# Substitutions in a minibinder against a transcobalamin-like domain

The starting design is a helical minibinder of 73 residues that rests mainly on its third and fourth helices. Its target is a transcobalamin-like C-terminal domain-containing protein from Bacteroidales.

Target: MKLKIISLLTTSLLVLTLQAQEKVTVTINYGEEKLSQAFQVNWQEGMTAMLAVQSCANVTTHPVKDYIFVSTINGISTVAGKKAWYYTVNNESTHKLAFRYPVNPGDTVEWIYKKDVCSAIKQKQPCEK

Starting design: SEAAEAAAEEIIEKAKEKGIDAEKFLKEYPGYFYNLYQLAKMNPEKFEENKKQFLEAIDEVYEEYKKEGLLEQ

Computed backbone of the complex, before any changes:
Amino acid sequence: MKLKIISLLTTSLLVLTLQAQEKVTVTINYGEEKLSQAFQVNWQEGMTAMLAVQSCANVTTHPVKDYIFVSTINGISTVAGKKAWYYTVNNESTHKLAFRYPVNPGDTVEWIYKKDVCSAIKQKQPCEK
Amino acid sequence: SEAAEAAAEEIIEKAKEKGIDAEKFLKEYPGYFYNLYQLAKMNPEKFEENKKQFLEAIDEVYEEYKKEGLLEQ
């Protein structure tokens, strides 16, 4: 009985190492809400910045025309005009939507909960300067 | 995959029950369906969560289509 359990565990570990799975690092930066987390997720062809975070976190999304809005990651929700979720790939911001941004093996995807002064209800105009 | 195809059919059928034009719906939300298909392949647990969220969000899509006069009735 115990010998069979050990054999099953050894076989599972061996299968994982034999696959030589390519990885993407996903960092979730909650800002002031809690400590950041980092995950290694298995890369697969077609993976996007959106799919990467969906692979390792509880992500709430809403369908918006031509768009996927990320409203919540692990219980930390967008507050309209105050705080929102943003992402970078390899520390670079982009105009591409996360669900369209392809990632490659070895990339780091960071999802960041931060104050958006451009989205503040009464102060949207300052960021356009 | 069969799970992704079944989910897409379920979502389309729910949209049709609300009077949403299926062809227009597919055109306007193509990225969300693509993302759902990829989740079915990459993370089946997260696929099920995302499918449920999309089904629940159909009411929001209905309200948007109603405001724009895009319902089939």

The binder's helix 3 covers target L51 and I68, while helix 4 runs along the target strand from V59 to P63. Binder E28 and Y29 meet the region around target K65. The structures and outcomes here are all computed, so each verdict reflects a model's assessment of the interface and none comes from an experiment.

Round 1. Problem: What happens when the binder takes M42F, Q53E and V61T together? Solution: Computed binding drops sharply. Binder M42 lay against target Q44, G46, M47 and L51, Q53 hydrogen-bonded to target V59 and T61, and V61 grazed target P63. The variant cannot be placed reliably, and no single substitution can be blamed.

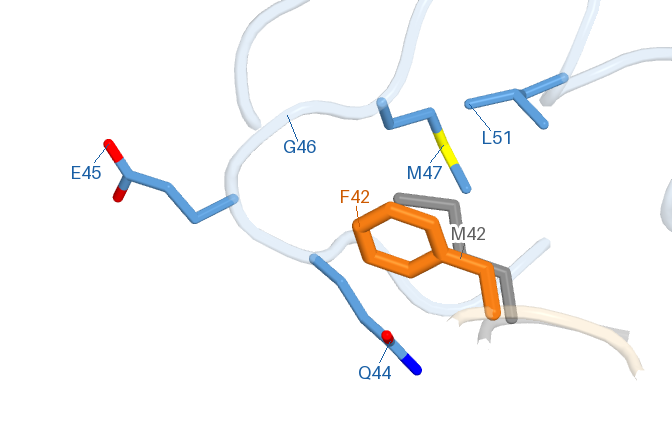
M42F near target Q44, E45, G46, M47 and L51, with the old side chain gray, the new one orange and target residues blue. Here and below, any dashes link polar atoms that lie close in one sampled model; the description keeps to bonds found in a majority of the models.

Round 2. Problem: How does F54I in helix 4 fare? Solution: It is predicted to bind worse. The phenylalanine rested on target P63, and aromatic rings often pair well with proline. Isoleucine may lack that broad face, though its placement is too uncertain to tell.

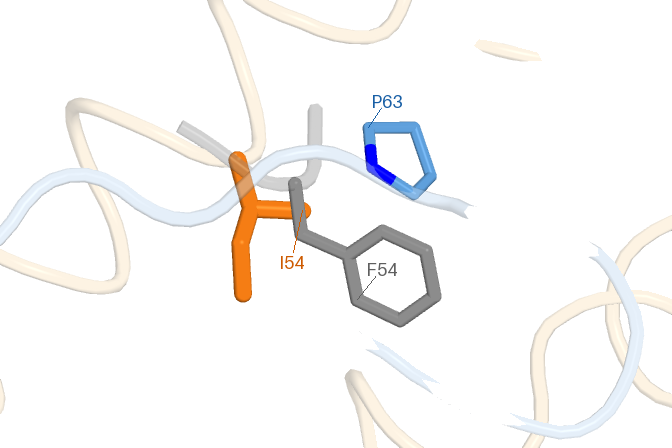
F54I beside target P63.

Round 3. Problem: What does Q53E do alone? Solution: Predicted affinity is higher, and this becomes the current lead. Glutamate still touches target T60 but gives up the hydrogen bonds to target V59 and T61. Binder M42 gains a backbone hydrogen bond to target Q44, and binder K46 meets target S55 and C56, while binder E28 and Y32 lose hydrogen bonds. This mixed exchange does not clearly explain the gain.

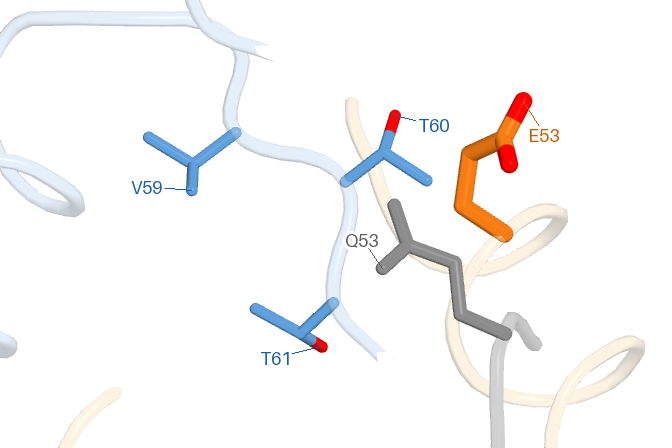
Q53E with target V59, T60 and T61.

Round 4. Problem: With E53 in place, what follows from M42I? Solution: Predicted affinity is much lower, and no dependable pose emerges. Flexible methionine spanned target Q44, G46, M47 and L51. The shorter, branched isoleucine may fit that surface poorly in this version of the binder.

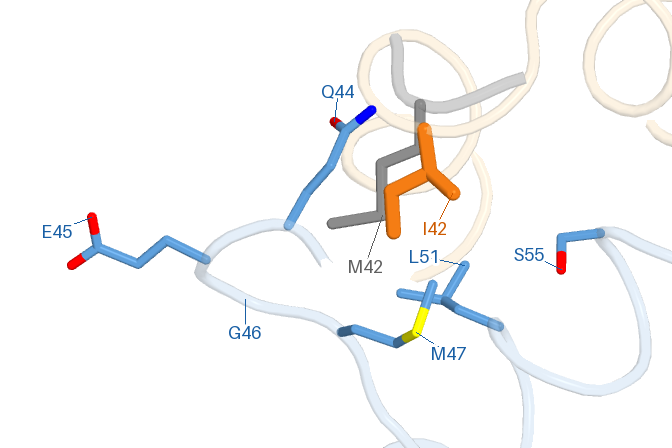
M42I among target Q44, E45, G46, M47, L51 and S55.

Round 5. Problem: What comes of N50T, an exchange of polar residues in helix 4? Solution: Computed binding goes down. Asparagine hydrogen-bonded to target N58, whereas threonine only brushes target Q54 and T61. Its hydroxyl probably sits too near the helix to reach a partner.

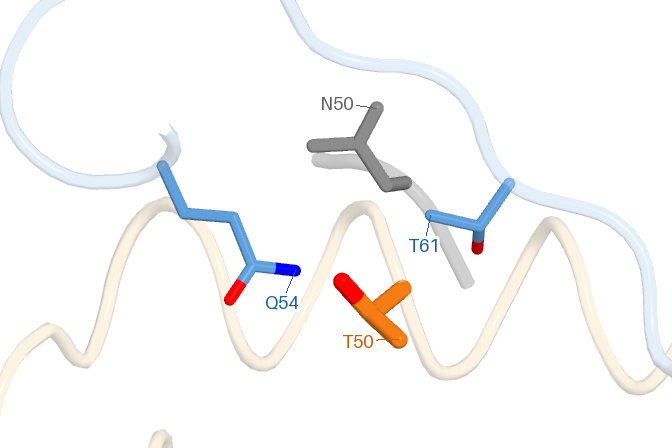
N50T near target Q54 and T61, with the old binder laid onto the new pose.

Round 6. Problem: Suppose N35Y, M42I and E53Q arrive together. What then? Solution: The design is predicted to bind better, and all three pass into the current lead. Binder Y35 keeps asparagine's hydrogen bond to target Q54 and contact with target I68, and adds target M50, L51 and F99. Binder I42 covers less than methionine did, while the restored Q53 bonds to target T61 again. The ring's new hydrophobic contacts may offset a substitution that hurt alone, but this round cannot separate the contributions.

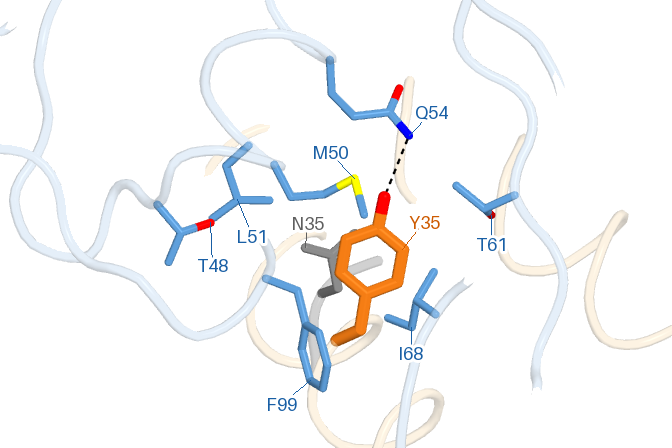
N35Y among target T48, M50, L51, Q54, T61, I68 and F99.

Round 7. Problem: What is the effect of Y32M, early in helix 3? Solution: Computed binding is about the same, and the current lead keeps tyrosine. Its ring lay along target T61, H62, P63 and I68, with a hydrogen bond to the threonine; methionine retains only the proline contact. Binder F54 now reaches target T61 and I68, which may compensate.

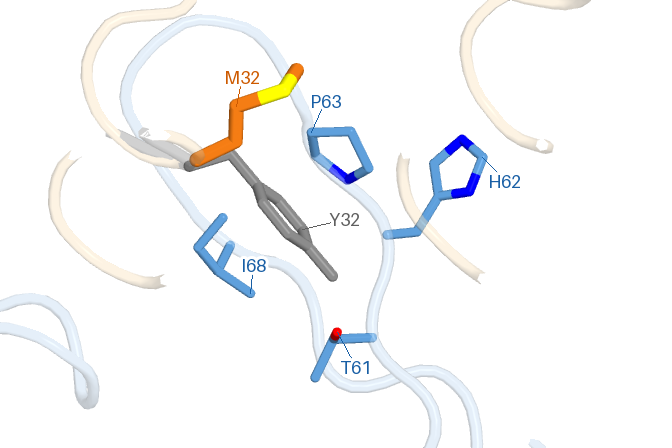
Y32M with target T61, H62, P63 and I68.

Round 8. Problem: How does the design respond to A8V in helix 1? Solution: It is predicted to bind far worse. Alanine had no lasting target contact, and the variant has no reliable pose, so contacts offer no explanation. Valine is bulkier and less suited to helices, and might disturb the binder's own fold.

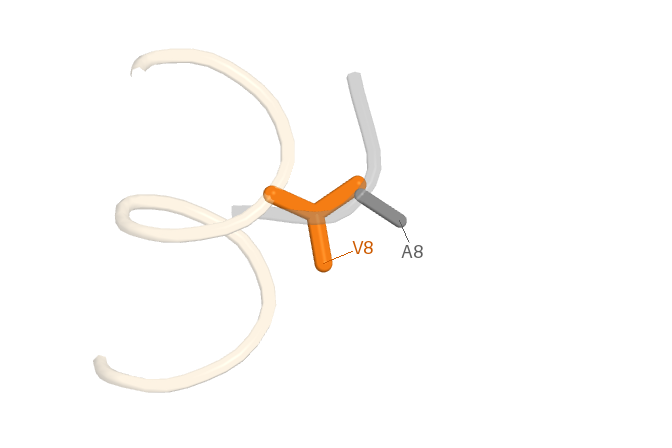
A8V, with no target residue near enough to draw.

Round 9. Problem: Where do Q38W, K41D and I42Y, all in helix 3, take the design? Solution: Computed binding falls steeply, leaving the pose uncertain. Binder Q38 touched target L51 and hydrogen-bonded to the backbone of target F99, I42 sat against target G46, and K41 had no regular partner. Two large rings may crowd the interface, although the charge reversal could also matter.

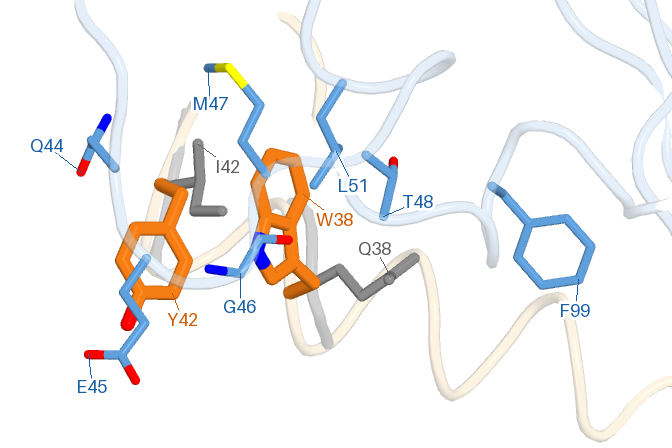
Q38W and I42Y laid onto the earlier pose, with target Q44, E45, G46, M47, T48, L51 and F99.

Round 10. Problem: What about D21P, in a binder loop? Solution: Computed binding goes up, and P21 joins the current lead. Neither residue holds a contact with the target, so the cause is presumably indirect. Proline restricts the backbone and may steady the loop between helices.

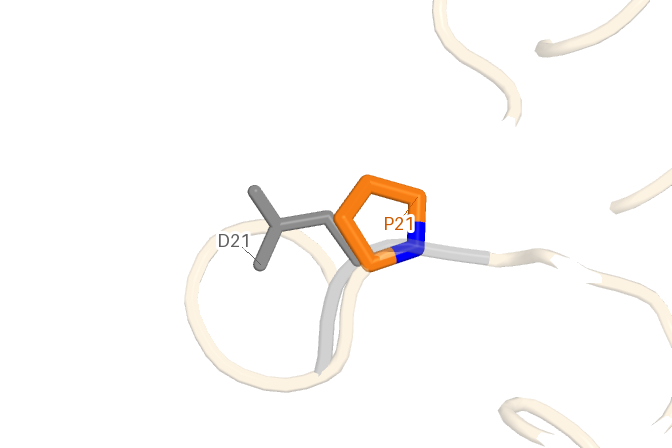
D21P, with no target residue near enough to draw.

Round 11. Problem: What does A57I bring to helix 4? Solution: Predicted affinity is far lower. Alanine sat against target P63; isoleucine touches both that proline and target H62, while binder Y32 loses its packing against target T61. The added bulk plausibly keeps the helix from settling close to the strand.

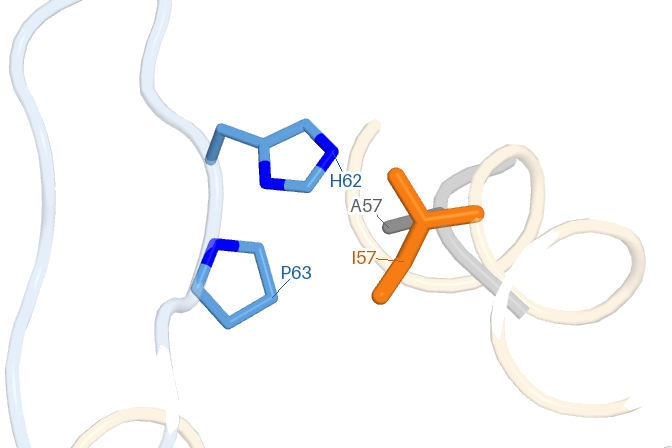
A57I beside target H62 and P63.

Round 12. Problem: N50Q lengthens an amide side chain by one carbon. With what result? Solution: The variant is predicted to bind worse. Glutamine keeps the hydrogen bonds that asparagine now makes to target Q54 and T61, and adds one to the backbone of target V59. Elsewhere, binder P30 leaves target D66 and binder E68 pairs with target K65. The contacts do not account for the decline, though ordering a longer side chain may carry a cost.

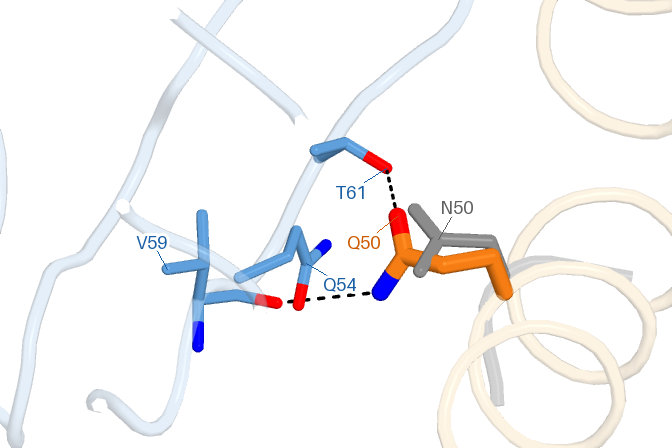
N50Q with target Q54, V59 and T61.

Round 13. Problem: How does Y35L compare with the current lead? Solution: Computed binding goes down a long way. Tyrosine reached target M50, I68 and F99 and hydrogen-bonded to target Q54, but leucine holds only target I68. Hydrophobic character alone appears insufficient without the ring's reach and its hydroxyl.

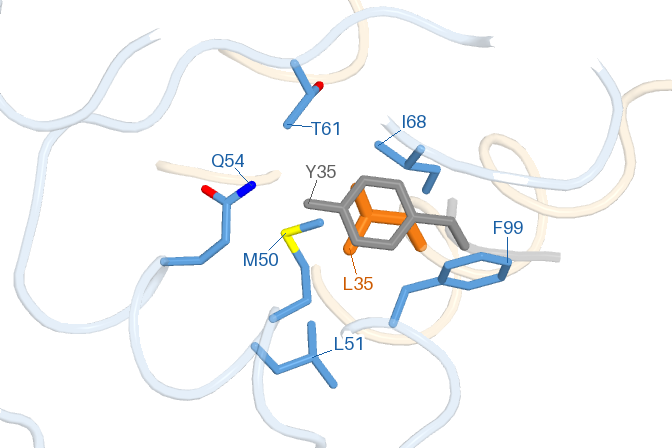
Y35L among target M50, L51, Q54, T61, I68 and F99.

Round 14. Problem: And Y35R, at the same position? Solution: Predicted affinity is again much lower. The binder adopts another pose, with arginine against target A80 and none of tyrosine's partners. A charged group probably suits the original, largely hydrophobic patch poorly.

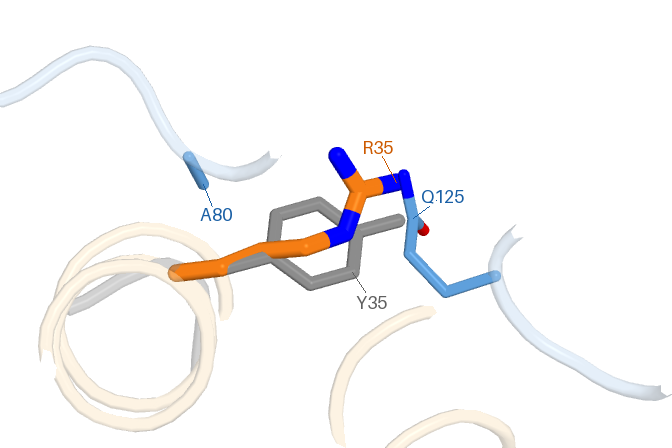
Y35R with target A80 and Q125, the old binder laid onto the new pose.

Round 15. Problem: What is the combined effect of Q38E, I42K and N50V? Solution: The design is predicted to bind much worse. It sits differently, and none of the new residues keeps a target contact. Gone are the hydrogen bonds from binder Q38 to target F99, from the I42 backbone to target Q44, and from N50 to target Q54 and T61. The new charges, the lost amides or both could be responsible.

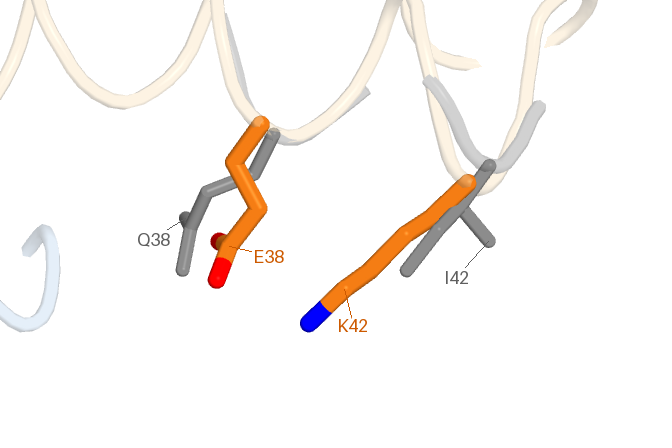
I42K and Q38E, with the old binder laid onto the new pose and no target residue near enough to draw.

Round 16. Problem: What do E28Q, G31R and K46L do together? Solution: Computed binding drops heavily, with no trustworthy pose. Binder E28 formed a salt bridge with target K65, K46 hydrogen-bonded to the backbone of target A57, and G31 skimmed target D66, I68, F99 and R100. Glutamine lacks the charge, leucine lacks the side-chain donor, and arginine may not fit where glycine did; their separate effects are unknown.

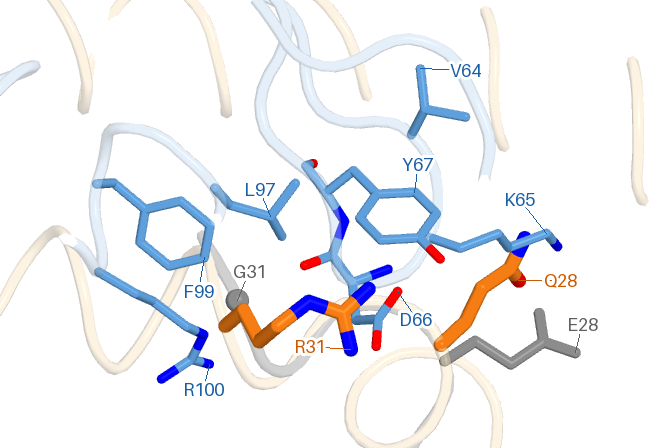
G31R and E28Q laid onto the earlier pose, with target V64, K65, D66, Y67, L97, F99 and R100.

The best design overall comes from round 10 and is predicted to bind far better than the start, with a confidently modelled interface. It carries N35Y, M42I and D21P, and position 53 is back to glutamine.

Final design: SEAAEAAAEEIIEKAKEKGIPAEKFLKEYPGYFYYLYQLAKINPEKFEENKKQFLEAIDEVYEEYKKEGLLEQ

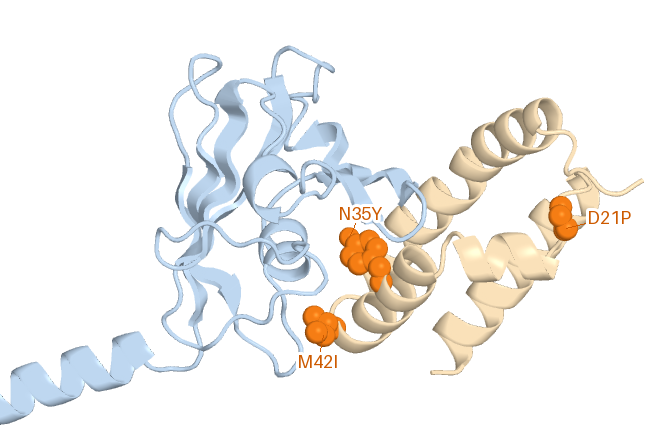
The final complex, with the target pale blue, the binder pale orange and side chains that differ from the start as orange spheres.

So what does this target want from a binder? On helix 3, the predictions favor tyrosine at position 35, covering target M50, I68 and F99 while hydrogen-bonding to target Q54. Binder Y34, Q38, L39 and I42 extend that face, although isoleucine at 42 succeeds only alongside other substitutions. Position 32 accepts tyrosine or methionine.

On helix 4, they favor asparagine at 50 over threonine or glutamine, with an aromatic ring at 54 and a small residue at 57 against target P63. Position 53 appears as glutamine or glutamate in improved designs. Acidic binder residues E28 and E64 pair with target K65, though neither is tested alone. Away from the interface, alanine at 8 and proline at 21 are preferred.

The predictions argue against leucine or arginine at binder position 35, branched bulk at 8 or 57 and, less certainly, large rings or charges at 38 and 42 together. Extra contacts alone do not ensure higher predicted affinity.